Interviewer: The target is a hemerythrin-like metal-binding protein from Thiocapsa: MTQFVEWSAALSVGIDEIDAQHQALIDLINEVQDAVVGGVARERQLDALGRLAEYTKIHFAVEESLMRIFGYPDYERHKMQHEGLVRNMLEVQRRLALEQEAPIDEGLMRHLKHWLLDHILQSDQDYSRFFLAAGALSRHQKPSWSTRMWDHLYFCGSKCWS

The starting nanobody is: EVQLVESGGGVVQPGGSLRLSCAASGFSDPPSMQNWYRQAAGIERELIASIGFWDVTAFVDSVKGRFTISRDNSENTMYLQMNSLRAEDTGLYYCTAIEFDDDEDGDPTRTQYWGQGTLVTVSS

In silico complex, binder last:
């Protein structure tokens, strides 16, 4: 069975912890697609989309924190791209909540796929090369800070972000 | 053949306005993601604005509140409305569009198409 988005070596940015987060995003997009194709209840489809949106915000917060900590010179451009993607996701959720008959359709799923691929293949390659070249992170960076941050956020929900 | 053609650049005084156009042709499917870049003399091109699905927009901090971006799909044209222009907005403005495909091995590929640029000069 071919997944809607398949991980491949071409998507690697060379940092294990970031690659793992990108793989989690891919899994979440595939989960939304599987729910849509499988015809599960709309509420379950929207729940899957919501989990994708929440993980996206967490992933971006981690990347932006790393960029600021390590002084990535193109931080403003990368943040602008993140803000655009988050705003797009929030607008999608808003429209689907207000328009009860609006489906999660092929156009929306293609957009989510292309958005993820653009983020990984362009924006994240640039900052990961900077981190690796500067010696700020290694290819085998222990993920204790990112893993703890993810576990904390996952178990706390939105209330932990205030 | 994919083609992006910018127009609307010119000379304007500080505080003035310009509207740039980006006419697109030759795409198999309408691009869902389009961008504006700016290049000042001696500096790398910088992404300043984007428009995506359902015309959701994003901007870098330096242009937020001054620039707006829109699309007219019936004319295959994207616009950048630039208000309250400053000397630092001087530069060559490019529009782009992004297309995704797979190579022979099924690996995802990303192509960004560029226009020729249109010059904006802000000086008194």
């Amino acid at each position: 069975m071919t997944q809607f988005v398949e991980w491949s070596a071409a998507l690697s940015v060379g940092i294990d912890e970031i690659d793992a987060q990108h793989q989690a995003l891919i899994d979440l997009i595939n989960e939304v697609q599987d729910a849509v194709v499988g015809g599960v209840a709309r509420e379950r489809q929207l729940d899957a989309l919501g989990r994708l949106a929440e993980y996206t915000k967490i992933h971006f917060a981690v990347e932006e924190s790393l960029m600021r900590i390590f002084g990535y010179p193109d931080y403003e451009r990368h943040k602008m791209q993140h803000e655009g993607l988050v705003r797009n996701m929030l607008e999608v959720q808003r429209r689907l909540a207000l328009e009860q008959e609006a489906p999660i359709d092929e156009g929306l799923m293609r957009h989510l796929k292309h958005w993820l691929l653009d983020h990984i293949l362009q924006s994240d390659q640039d900052y990961s090369r900077f981190f690796l070249a500067a010696g700020a992170l290694s290819r085998h960076q222990k993920p204790s800070w990112s893993t703890r941050m993810w576990d904390h956020l996952y178990f706390c929900g939105s209330k932990c972000w205030s | 053949e994919v083609q992006l053609v910018e127009s609307g650049g010119g000379v304007v005084q500080p505080g003035g306005s310009l509207r740039l156009s980006c006419a697109a042709s030759g795409f198999s499917d309408p691009p869902s993601m389009q961008n504006w870049y700016r290049q000042a003399a001696g500096i790398e091109r910088e992404l300043i604005a984007s428009i995506g699905f359902w015309d959701v927009t994003a901007f870098v901090d330096s242009v937020k509140g001054r620039f707006t971006i829109s699309r007219d799909n019936s004319e295959n044209t994207m616009y950048l409305q630039m208000n309250s222009l400053r000397a630092e907005d001087t530069g060559l403005y490019y529009c782009t569009a992004i297309e995704f495909d797979d190579d022979e091995d099924g690996d995802p590929t990303r192509t960004q198409y560029w226009g020729q640029g249109t010059l904006v000069t802000v000086s008194s």

Designer: Every structure and change in binding described here is computed rather than measured.

Interviewer: Binder D29, in CDR1 and numbered sequentially along the chain, has no stable contact with the target. Is D29->Y neutral for binding?

Designer: No, it's predicted to be beneficial, and it carries forward. Y29 makes no lasting contact here either, so the contacts don't explain the gain.

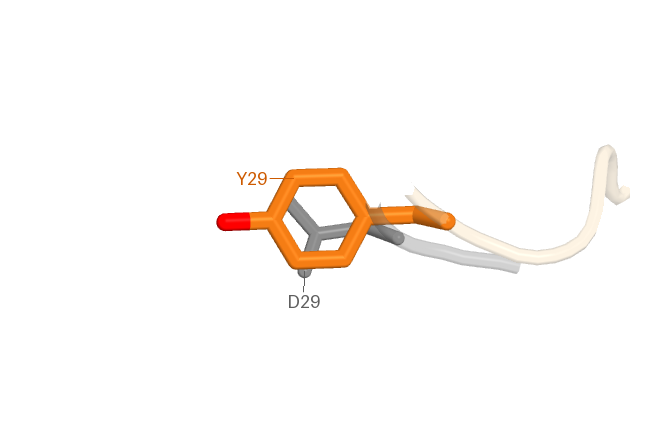
D29->Y, with the old side chain gray and the new one orange; target residues, blue in close-ups, are too distant to appear. These views use one predicted model apiece and draw its polar contacts as dashes; the text goes by what most predictions agree on, which may be fewer bonds.

Interviewer: Binder A58, in CDR2, rests against target M80. Would A58->Y leave binding unaffected?

Designer: No, predicted binding drops sharply, so alanine stays. The variant cannot be placed reliably on the target, perhaps because a ring won't fit where a methyl group sat.

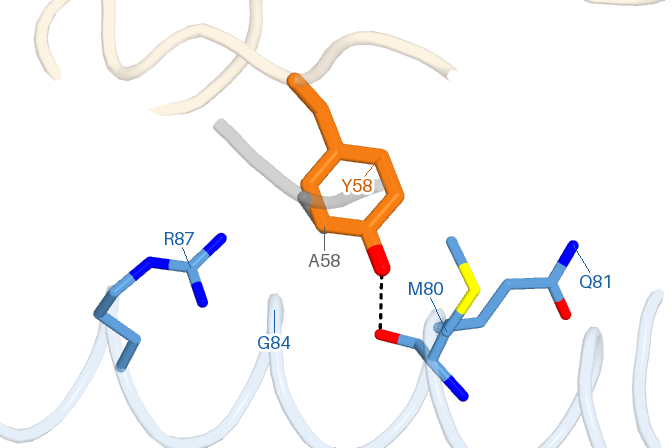
A58->Y beside target M80, Q81, G84 and R87.

Interviewer: S50, also in CDR2, only grazes target M80. Which binds more strongly, S50->W or the best design so far?

Designer: The variant is predicted to be far stronger, and we keep it. W50 lies against target G84, L85 and N88. Glycine has no side chain, so it probably leaves a hollow on the helix that the broad indole ring fills.

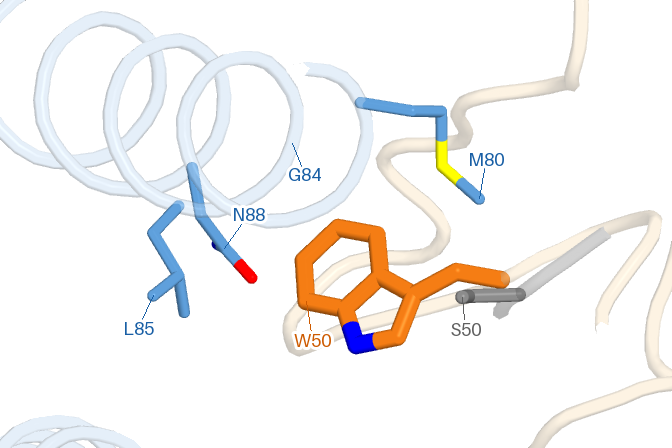
S50->W with target M80, G84, L85 and N88.

Interviewer: Binder V56 in CDR2 touches target R87, N88 and E91, while F100 in CDR3 meets target H114, L117 and D118. What does V56->Y/F100->L do to binding?

Designer: Predicted binding becomes much weaker, and neither swap is kept. No dependable bound arrangement emerges. Tyrosine may crowd the helix, or leucine may cover less surface than phenylalanine, but their effects can't be separated.

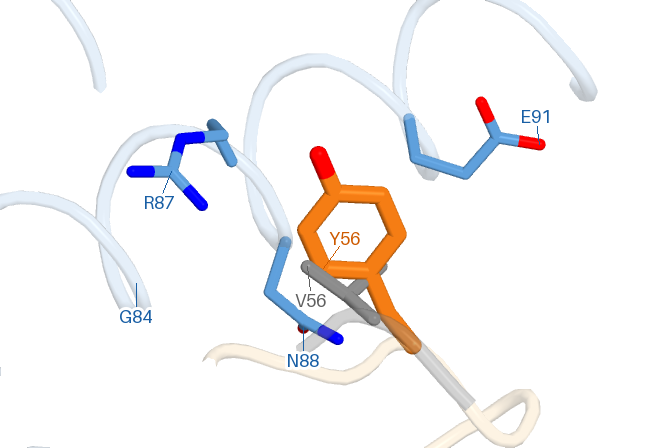
V56->Y near target G84, R87, N88 and E91.

Interviewer: Binder Q34, in CDR1, makes no consistent target contact. Is Q34->M a neutral change?

Designer: No, it improves computed binding and joins the best design so far. M34 doesn't engage the target either, but binder S32 now touches and hydrogen-bonds to target H114, and binder W50 reaches target M80. Methionine may help indirectly by settling the loop.

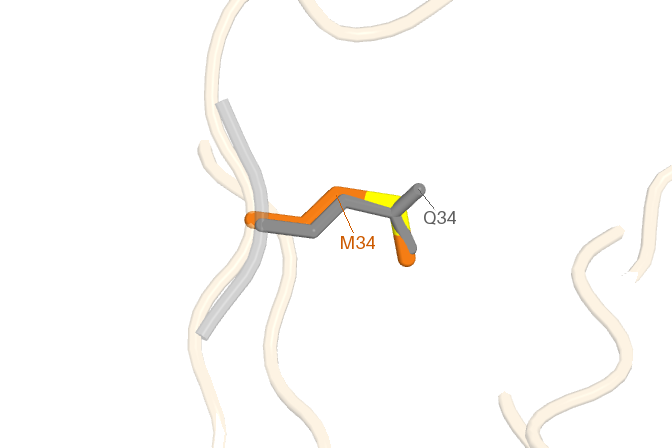
Q34->M, with no target residue near enough to draw.

Interviewer: Next door, binder M33 contacts target H114, W115 and D118. Is it true that M33->I would leave binding unaffected?

Designer: Yes, essentially, according to the prediction, so the swap isn't adopted. I33 touches only target D118, and binder W50 loses target M80. That suggests methionine's extra reach contributes little.

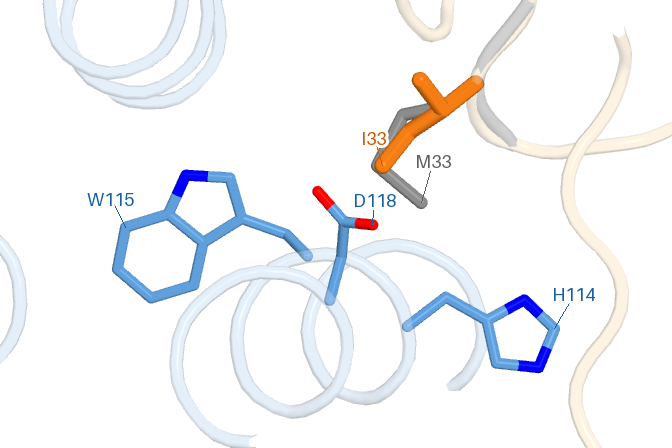
M33->I alongside target H114, W115 and D118.

Interviewer: The binder's R110, in CDR3, lies along target D118, L121 and Q122, forming a salt bridge with D118. How does R110->S rank against the best design so far?

Designer: The existing design is predicted to bind far more strongly, and it stays. Serine hydrogen-bonds to target Q122 but gives up the salt bridge and the packing, which likely explains the drop. Contacts also shift elsewhere, with binder S32 losing target H114.

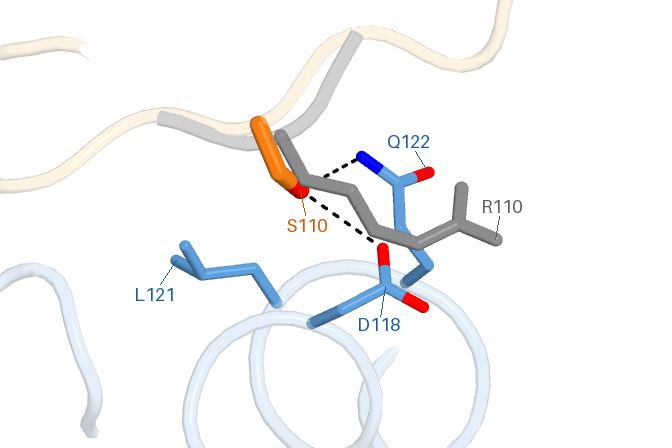
Binder R110->S facing target D118, L121 and Q122.

Interviewer: Binder Y29 now touches the target's own R110. In CDR2, F53 contacts target N88, V92, L108 and H111, with a backbone hydrogen bond to N88. What consequence does Y29->Q/F53->V have?

Designer: Essentially none for predicted binding, so we take neither. Q29 still touches target R110 and adds a hydrogen bond to it. V53 keeps the backbone bond and sits against target H111 and W115, while binder S32 gains a backbone bond to W115. Both swaps may be harmless, or one may offset the other.

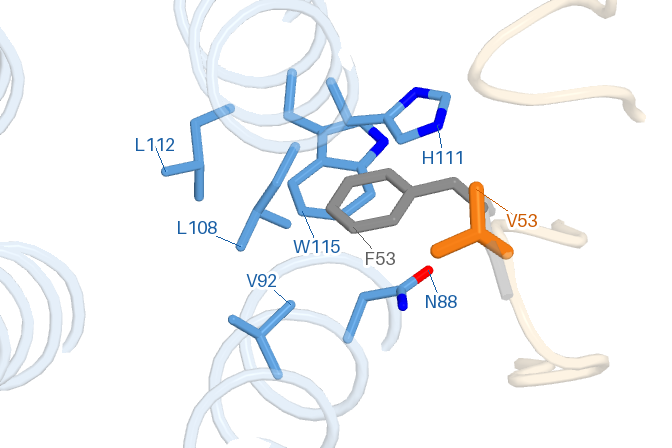
F53->V among target N88, V92, L108, H111 and W115.

Interviewer: Binder M33 still meets target H114, W115 and D118, and I98 in CDR3 just brushes that aspartate. Is M33->I/I98->S neutral?

Designer: No, it's modelled as beneficial, and both carry forward. I33 contacts target D118, which S98 only skims. Binder F53 gains target W115, while binder S32 and W50 lose target H114 and M80, respectively. Since M33->I alone looks neutral, the benefit probably comes from serine or the pairing, though the contacts offer no clear reason.

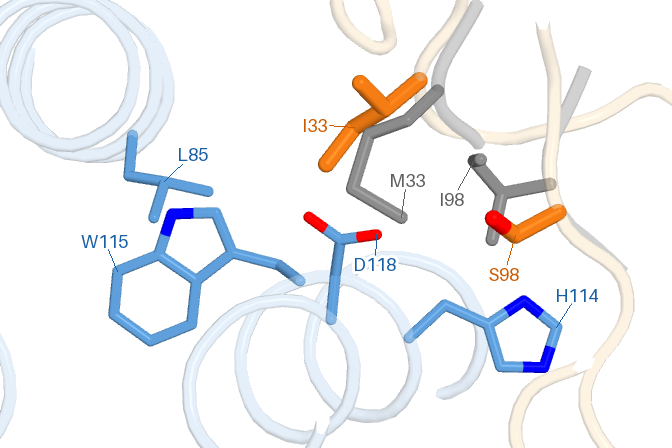
M33->I/I98->S with target L85, H114, W115 and D118.

Interviewer: Binder W50 covers target G84, L85 and N88, and P108 in CDR3 nestles against target L11 and L117. Would W50->S/P108->Y leave binding as it is?

Designer: No, it's expected to fall steeply, so both are set aside. Y108 contacts target V5, L11, K113 and L117 and hydrogen-bonds to the E6 backbone, and binder D102 gains a salt bridge to K113. But S50 has no stable contact, and the additions may not make up for the lost tryptophan.

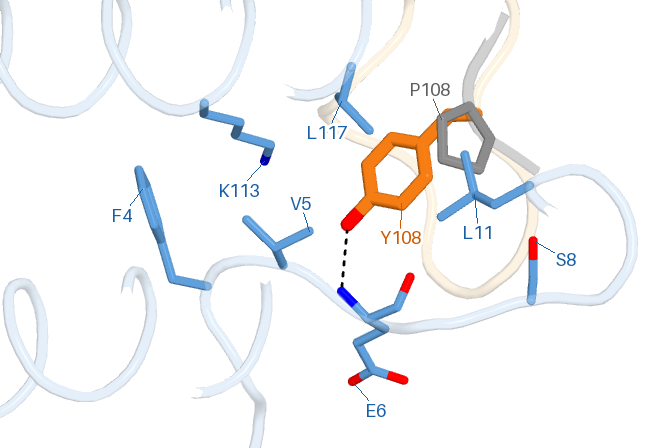
P108->Y near target V5, E6, L11, K113 and L117.

Interviewer: Binder F59, in CDR2, hardly reaches target M80. Which binds better, F59->P or the best design so far?

Designer: The best design so far, by a wide predicted margin, so F59 remains. Proline only grazes target M80 and R87, while binder I33 loses target D118 and binder F53 loses target W115. Proline restricts the backbone and lacks an amide hydrogen, so it may distort the strand supporting CDR2.

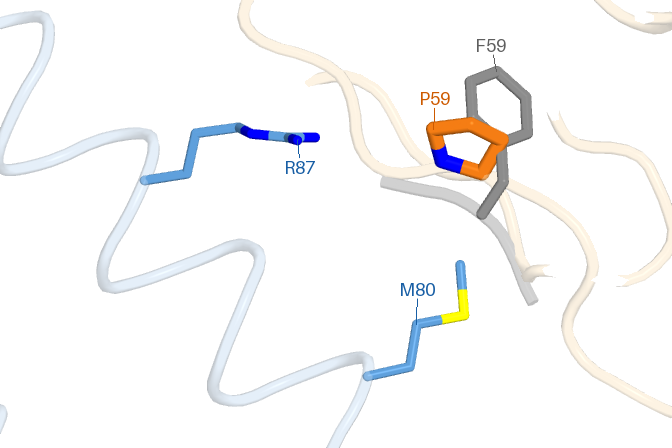
F59->P beside target M80 and R87.

Interviewer: Binder D107, in CDR3, hydrogen-bonds to target S8 and touches A10. What effect does D107->M have?

Designer: Computed binding weakens, and aspartate stays. Methionine keeps the contact with target A10 but loses the bond to S8, and some packing disappears elsewhere. That loop serine probably prefers a polar partner.

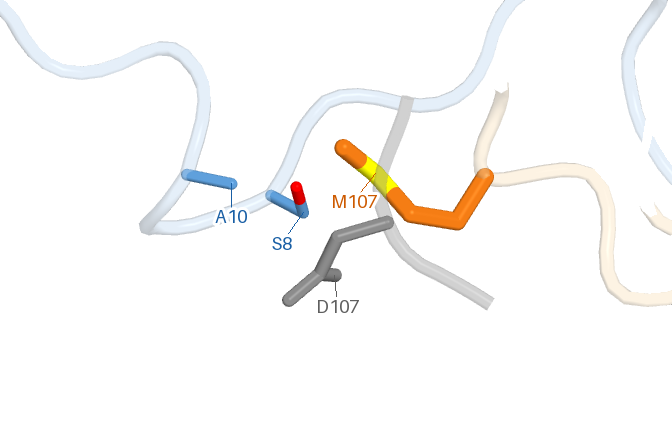
D107->M next to target S8 and A10.

Interviewer: Binder V56 sits against target R87, N88 and E91. Is V56->D neutral for binding?

Designer: No, it's predicted to be highly detrimental, so we keep valine. Aspartate touches only target N88, and binder F53 loses its backbone bond to N88 and its packing against N88 and V92. Repulsion from target E91, or the cost of burying a charge, may displace the loop.

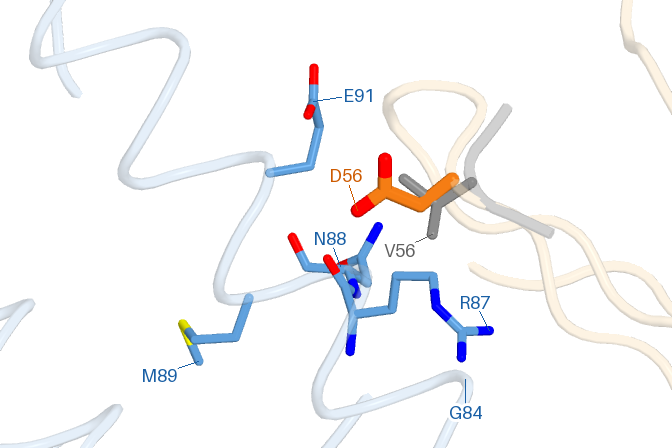
V56->D with target G84, R87, N88 and E91.

Interviewer: Binder F53 now contacts target N88, V92, L108, H111 and W115. Is it true that F53->H would make no difference?

Designer: No, modelled binding drops, and phenylalanine is retained. Histidine keeps the backbone bond to target N88 but packs against only L108 and H111. Its smaller, more polar ring probably suits this largely hydrophobic patch less well.

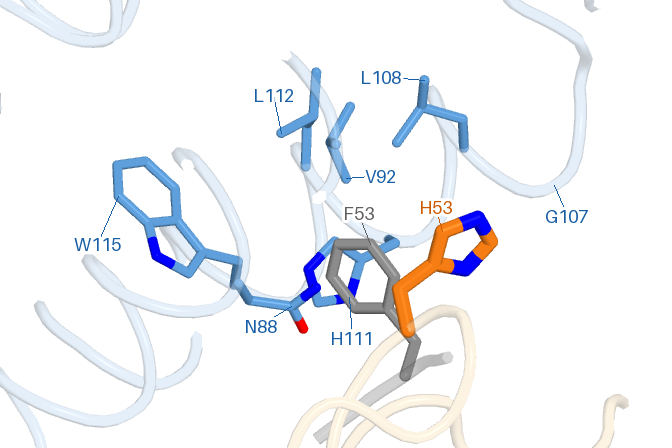
F53->H among target N88, V92, L108, H111 and W115.

Interviewer: With binder W50 lying over target G84, L85 and N88, how does W50->S alone rank against the best design so far?

Designer: The tryptophan design is predicted to bind far more strongly, and it stays. Serine merely brushes target M80. With other contacts unchanged, the ring's own packing looks like the cause.

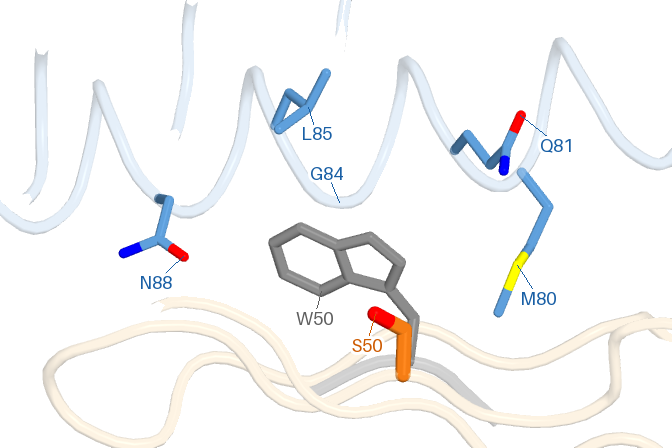
W50->S beside target M80, G84, L85 and N88.

Interviewer: Binder R110 runs along target D118, L121 and Q122, with its salt bridge to D118 and a hydrogen bond to Q122. What does R110->T do?

Designer: Predicted binding becomes weaker, so arginine remains. Threonine preserves the packing against target L121 and Q122 and the hydrogen bond, but loses D118. Despite added contacts elsewhere, it, like serine, apparently cannot replace a long, positively charged side chain.

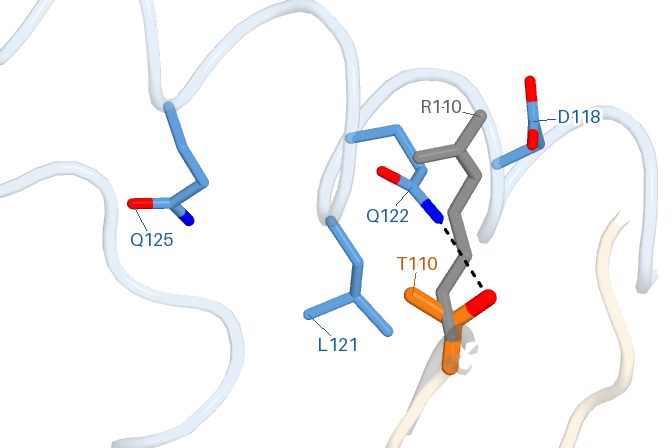
Binder R110->T facing target D118, L121, Q122 and Q125.

Interviewer: Which design ranks best overall?

Designer: The one carrying D29->Y/M33->I/Q34->M/S50->W/I98->S. It has a confidently modelled interface and is predicted to bind far better than the start. Its sequence is: EVQLVESGGGVVQPGGSLRLSCAASGFSYPPSIMNWYRQAAGIERELIAWIGFWDVTAFVDSVKGRFTISRDNSENTMYLQMNSLRAEDTGLYYCTASEFDDDEDGDPTRTQYWGQGTLVTVSS

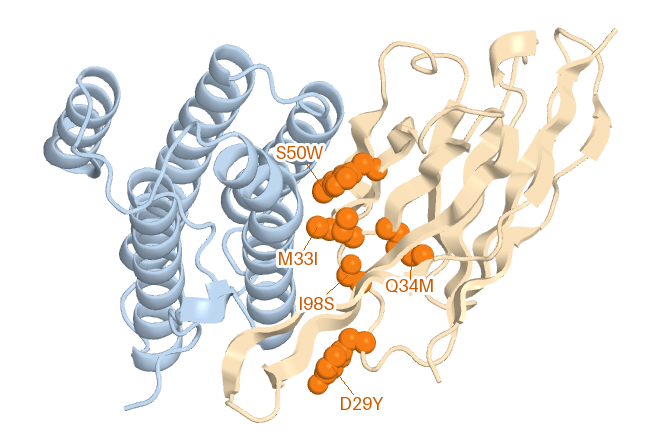
The final complex, with the target pale blue, the binder pale orange and side chains that differ from the start as orange spheres.

Interviewer: What does this target want from a binder?

Designer: The predictions favor hydrophobic packing against its helices, supported by well-placed polar groups. In the binder's CDR2, that means tryptophan at 50 over target G84, L85 and N88, phenylalanine rather than histidine at 53, and compact, uncharged valine at 56. In CDR3, they favor arginine at 110 to pair with target D118 and aspartate at 107 to bond with target S8. Binder F100 and P108 cover target L117, though neither is varied alone.

Tyrosine at binder position 29, methionine at 34 and the I33/S98 pair also help predicted binding, for less evident reasons. The predictions argue against shrinking 50 or 110, placing a negative charge at 56 or a bulky ring at 58, and putting proline at 59.